# Side-chain replacements in a nanobody against toxin ParE1/3/4

The target was toxin ParE1/3/4 from Hyphomicrobiales: MRHIRWSTAAEADFDEIITFIAAANHVAAEKIEQLIEDRVDRLRDFPNLGRIGKPENTRELLIIGTPYFAVYILDSDPLVLRILHGAQRWPPTDPE

Starting nanobody, numbered sequentially along its chain: EVQLVESGGGLVQAGGSLRLSCVASGINIKGHFMAWYRQPPGNERDWVATIVGDFAMYADSVKGRFTVSRDNAKNTLYLQMNSLEPEDTATYYCWDNDSDIWGQGTLVTVSS

A model of the two together, with the target as the first chain:
């Protein structure tokens, strides 16, 4: 069974998103947090679920119901690199 | 069987308004995490708005012009679209998180 790994940047992205939503509505933040976690967890069984990304060897998993997407790579296990808003620039000129 | 059926689309002139409906059957949508998406011709499906209980958020391109709402008595999700622009032309879909079901879509065409 595959194990989902999260980069430090992806964890920070996720925390920022949830903190932003929670400032307006804690219940919405909890539901969106669970949605993102559930969608990323699908990569355990379906690692090719995301579309081919722009940087070589990356994939992008759209988080349906939100404007966000997960950028990940397939090493031996999926590694989530970022959680980005669809309006954010990607790939960035100044990566975090 | 869970179904979502969108309606209210059509041809409208720029500056006009439309209200889309998404009627749910087989589930009660009260408080549900739901969204509106749109697919412009020849493009991918884009996020428009999300509603979770009383909380709503909107894509920047529609903020201030579109309002998502829910009528629990009619088990219906609405998208009020005002000040329509040709760039709003798309097939609009509703989606429900709990059932993970999409509607069939309703076409909105905004002429200049």
């Amino acid at each position: 069974m595959r194990h989902i790994r999260w980069s430090t940047a992806a964890e920070a992205d996720f925390d920022e998103i949830i903190t932003f939503i929670a400032a307006a509505n804690h219940v919405a933040a909890e539901k969106i947090e669970q949605l993102i976690e559930d969608r990323v967890d699908r990569l355990r069984d379906f690692p090719n679920l995301g579309r081919i990304g722009k940087p070589e060897n990356t994939r992008e998993l759209l988080i349906i119901g939100t404007p966000y997407f997960a950028v990940y790579i397939l090493d031996s296990d999926p590694l989530v690199l970022r959680i980005l808003h669809g309006a954010q620039r990607w790939p960035p000129t100044d990566p975090e | 069987e869970v179904q979502l059926v969108e309606s209210g689309g059509g041809l409208v002139q720029a500056g006009g308004s439309l209200r889309l409906s998404c009627v749910a059957s087989g589930i009660n949508i009260k408080g549900h995490f739901m969204a509106w998406y749109r697919q412009p011709p020849g493009n991918e499906r884009d996020w428009v708005a999300t509603i979770v209980g009383d909380f709503a958020m909107y894509a920047d391109s529609v903020k201030g012009r579109f309002t998502v709402s829910r009528d629990n008595a009619k088990n219906t999700l609405y998208l009020q679209m005002n000040s329509l622009e040709p760039e709003d032309t798309a097939t609009y879909y509703c989606w429900d998180n709990d059932s993970d079901i999409w509607g069939q879509g309703t076409l909105v065409t905004v002429s200049s």

All structures and binding effects here were computed, and would need confirming by experiment.

1. Making M57L in the starting binder, the initial reference, sent predicted binding sharply down. In CDR2, M57 had only grazed the target's I32 and P67, yet with leucine no reliable complex could be modelled. Leucine is branched and less flexible than methionine and may have fitted poorly, though such faint contacts hardly explain so large a loss.

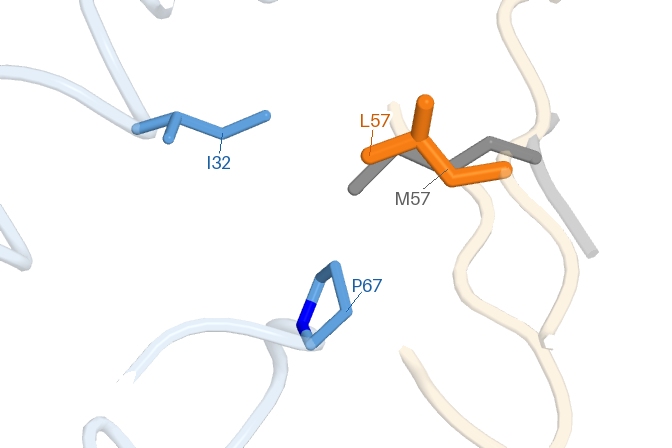
M57L beside target I32 and P67, with the old side chain in gray, the new one in orange and target residues in blue. These views use one predicted model apiece and draw its polar contacts as dashes; the text goes by what most predictions agree on, which may be fewer bonds.

2. When the binder took on N97F, its predicted engagement with the target was severely impaired. N97, in CDR3, had lain just within reach of target L35. A phenyl ring might seem a natural partner for leucine, but the mutant had no dependable binding pose, which suggests there was little room for added bulk.

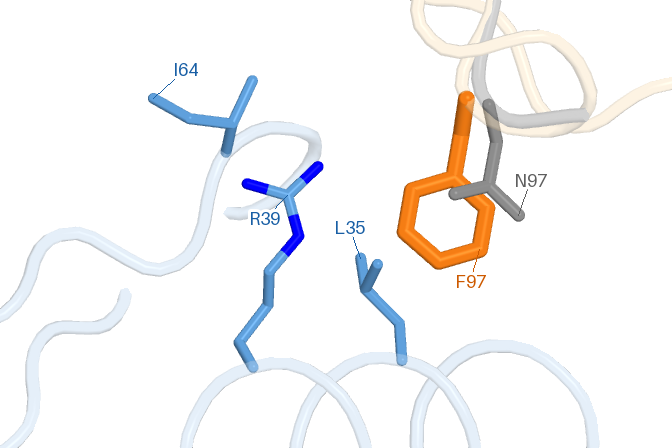
N97F laid onto the earlier design's pose, with target L35, R39 and I64.

3. For V52T, the computed result was a loss of binding relative to the reference. V52, in CDR2, had packed against A28 and K31 on a target helix. The similarly shaped threonine kept the A28 contact but hydrogen-bonded to K31 instead of packing on it. That bond apparently did not repay the lost nonpolar contact and the cost of stripping water from a hydroxyl.

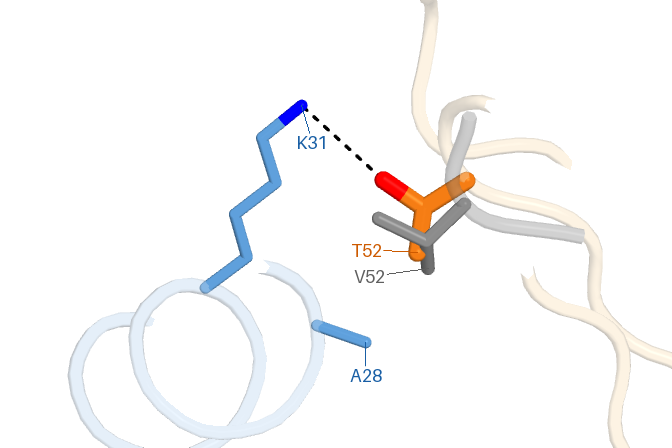
V52T with target A28 and K31.

4. All told, the F55L mutant was predicted to bind much more weakly. The ring of F55, in CDR2, had spread across the target's I21, A24, N25 and A28, where helix and loop meet. With leucine, the binder found no convincing placement. Small alanines leave room for a broad, flat side chain, and leucine probably could not cover the same surface.

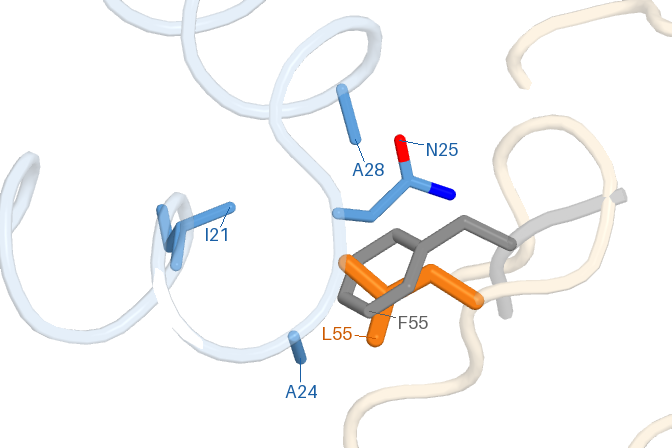
F55L with target I21, A24, N25 and A28.

5. With M57N on the binder, predicted affinity fell far below that of the reference. A short polar amide replaced the methionine that had brushed target I32 and P67, and again no trustworthy complex emerged. Since nonpolar leucine had also fared badly, polarity was unlikely to be the whole story; methionine's length and flexibility may have mattered.

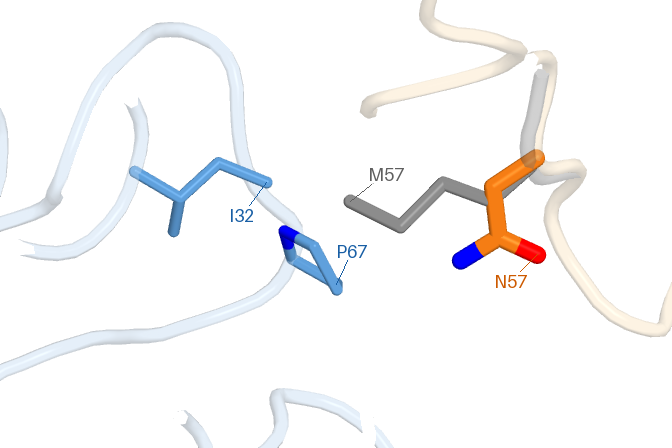
M57N laid onto the earlier design's pose, with target I32 and P67.

6. In mutant T50Q, modelled binding was greatly diminished. T50, in CDR2, had hydrogen-bonded to the backbone of G65 in a target loop. Glutamine can form such bonds too, but the mutant's pose was too uncertain to interpret. A backbone partner offers little freedom of position, so the longer side chain probably overshot or crowded it. The starting binder remained the reference.

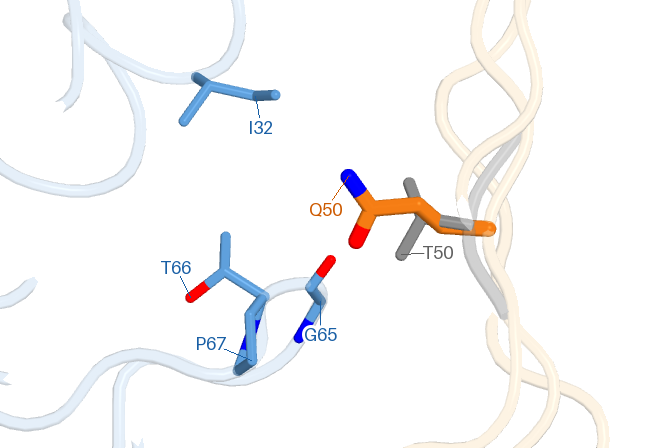
T50Q laid onto the earlier design's pose, with target I32, G65, T66 and P67.

7. Making N97S raised predicted binding. Asparagine had been in marginal contact with target L35, and serine made no lasting contact with the target at all, so no new interaction explained the gain. Taken with N97F, the result suggested that a small residue here let CDR3 settle more comfortably. N97S was carried forward in the new reference.

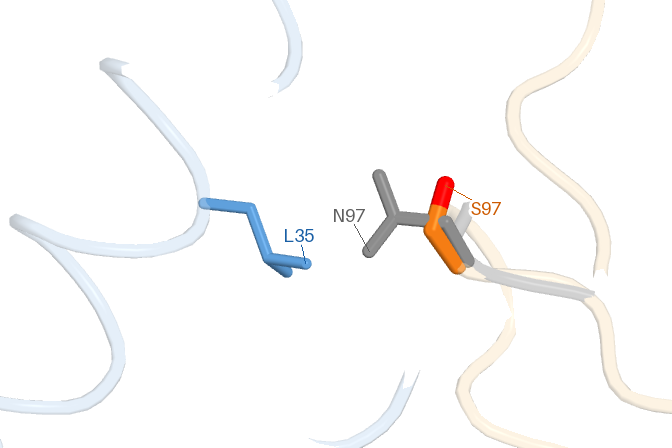
N97S with target L35.

8. When the binder took on W95Y, its predicted engagement was roughly preserved. In the reference, W95 of CDR3 packed on target L35, I64 and G65. Tyrosine retained I64 and G65 but gave up L35 and hydrogen-bonded to target R39. Elsewhere, the backbone of binder G31 bonded to target K31, while binder F33 and A35 gained packing on target T66 and G65, respectively. The gains and the loss seemed to cancel, and W95 was kept.

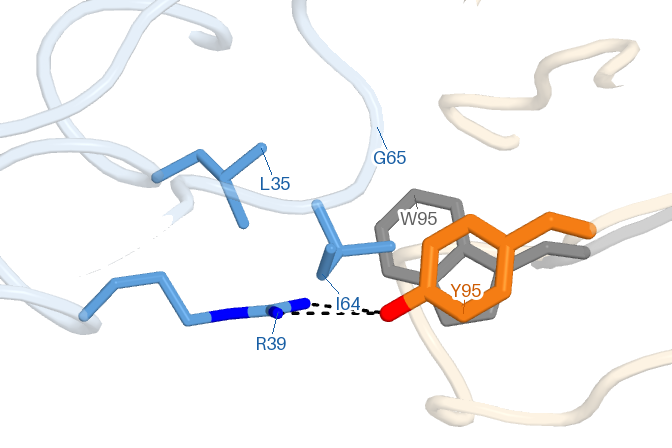
W95Y with target L35, R39, I64 and G65.

9. Testing W95L gave a loss in computed binding relative to the reference. Leucine held on to target I64 but no longer reached L35 or G65, and new packing between binder F33 and target T66 did not make up the difference. Alongside the tyrosine result, this suggested that covering the target's I64 and G65 called for an aromatic ring. The replacement was dropped.

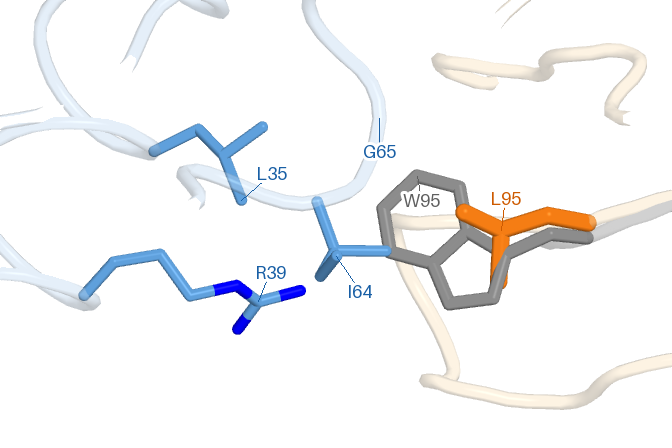
W95L with target L35, R39, I64 and G65.

10. Overall, the F33I mutant was predicted to bind more strongly. F33, in CDR1, had rested on target K31, I32, L35 and G65. Isoleucine let go of G65 but kept the helical residues, and the backbone of binder G31 gained a hydrogen bond to target K31. A compact, branched side chain may have seated CDR1 better against the helix. The same bond had appeared with W95Y without a net gain, so it may be only part of the explanation. The reference now carried F33I+N97S.

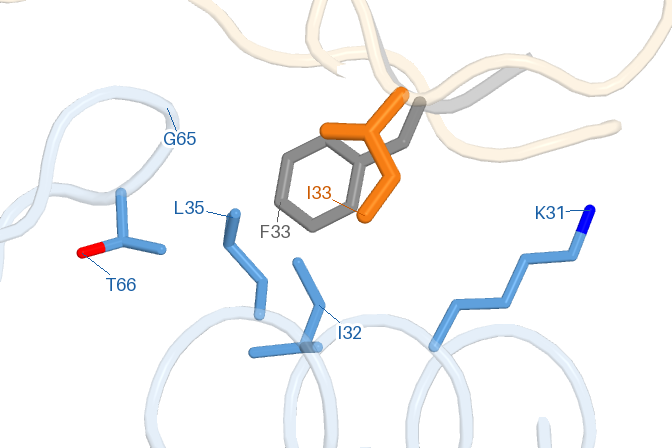
F33I with target K31, I32, L35, G65 and T66.

11. With I33M, modelled affinity dropped far below that of the reference. Methionine still packed on target I32 and L35, but not on K31. The disturbance also spread: binder G31 lost its backbone bond to target K31, binder Y37 came away from target I64, and binder V52 from target I32. Unlike isoleucine or phenylalanine, a flexible, unbranched chain may have been too yielding to hold its neighbors in place. I33 stayed.

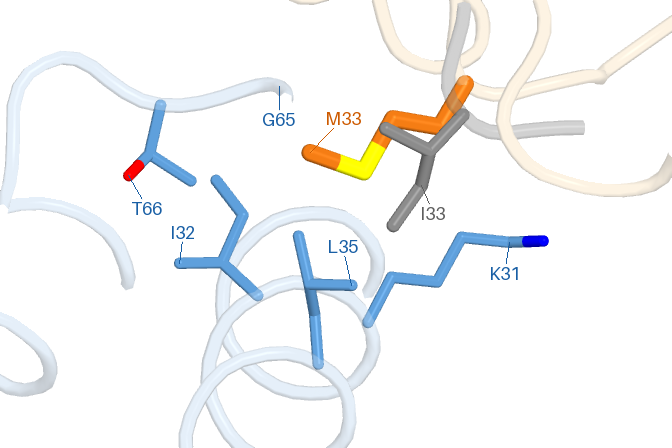
I33M with target K31, I32, L35, G65 and T66.

12. In mutant M57F, predicted binding was diminished. The reference's methionine lightly touched target I21, I32 and P67, whereas phenylalanine packed on I32 alone. Firmer contact with that residue did not yield a better design. As with leucine and asparagine, the newcomer may have lacked methionine's ability to thread through the available space, and M57 was retained.

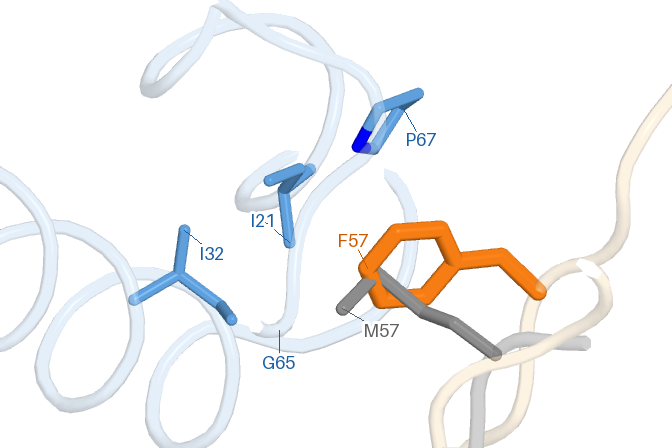
M57F with target I21, I32, G65 and P67.

13. Making F55S lowered predicted binding steeply. Serine touched target N25 and hydrogen-bonded to it, but abandoned I21, A24 and A28, which the ring had covered. A polar link at the edge of this patch was apparently a poor exchange for burying its hydrophobic surface.

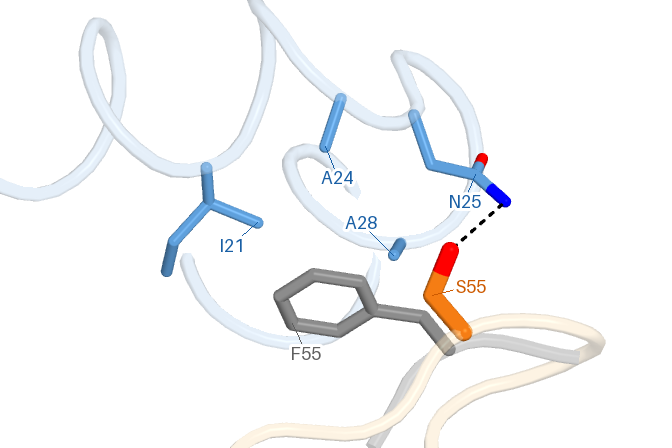
F55S with target I21, A24, N25 and A28.

14. When the binder took on F55I, its engagement was expected to be badly impaired. Isoleucine packed on target N25 and A28 but fell short of I21 and A24. The branched shape that had suited binder position 33 did not suit this site, where the ring's breadth seemed to count for more than hydrophobicity alone. F55 was kept.

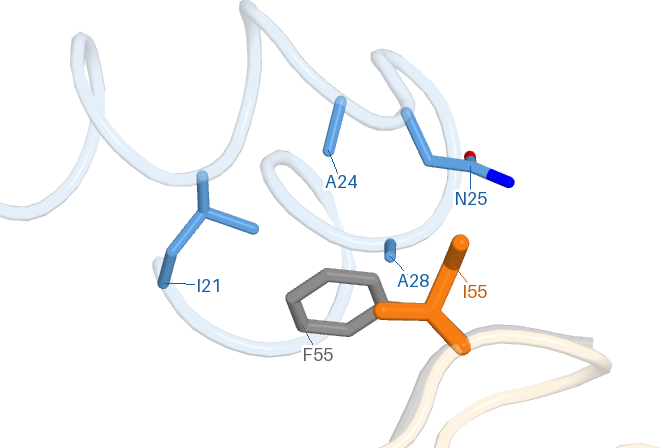
F55I with target I21, A24, N25 and A28.

15. For D100E, the computed result was a gain in binding over the reference. D100, in CDR3, had formed a salt bridge with R42 on a target helix, and glutamate formed the same bridge. The contacts therefore did not explain the gain, though the extra methylene may have let the charges meet with less strain. The reference became F33I+N97S+D100E.

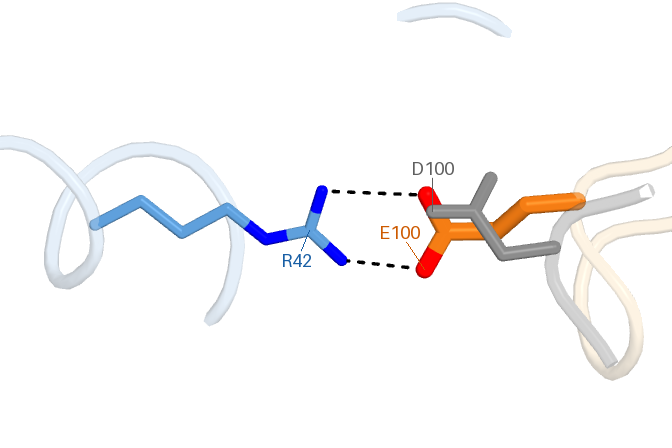
D100E with target R42.

16. On balance, the F55Y mutant was predicted to bind about as well as the reference. Tyrosine covered target I21, A24, N25 and A28 just as phenylalanine had, and its hydroxyl brought no evident benefit. This supported the inference that the ring was what mattered here. The reference was left unchanged.

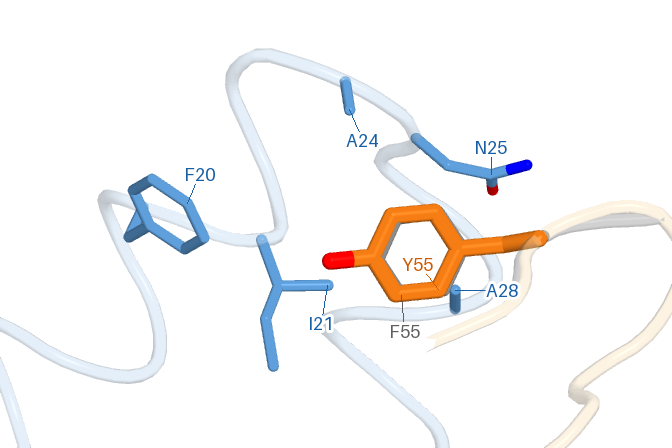
F55Y with target F20, I21, A24, N25 and A28.

The best design overall was F33I+N97S+D100E, which had a confidently modelled interface and was predicted to bind far better than the starting nanobody.

Its sequence was: EVQLVESGGGLVQAGGSLRLSCVASGINIKGHIMAWYRQPPGNERDWVATIVGDFAMYADSVKGRFTVSRDNAKNTLYLQMNSLEPEDTATYYCWDSDSEIWGQGTLVTVSS

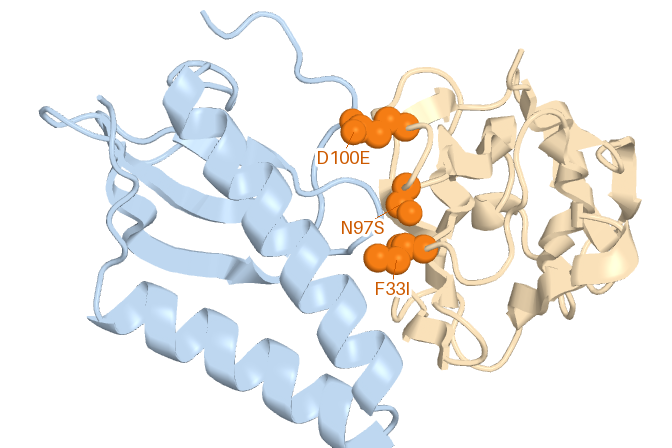
The final complex, with the target in pale blue, the binder in pale orange and the side chains that differ from the start as orange spheres.

Against this target, the predictions favored close nonpolar packing along the surface from I21 to L35. On the binder, that meant an aromatic ring at 55, isoleucine at 33, valine at 52 and methionine at 57. Hydrogen bonds from binder D54 to target N25 and from the backbone of binder G31 to target K31 accompanied this packing.

For the target loop from I64 to P67, the predictions favored tryptophan or tyrosine at binder position 95 and the short T50, which bonded to the backbone of target G65. The binder's framework residues Y37, W47 and W102 also lay against this loop, though they were never varied. In CDR3, a small serine was preferred at 97, and glutamate at 100 to pair with target R42.

The changes to avoid, by these predictions, were removing the ring at binder position 55 or 95, adding bulk at 50 or 97, putting methionine at 33, and exchanging M57 for leucine, asparagine or phenylalanine. Trading nonpolar packing for a hydrogen bond at 52 or 55 was also disfavored.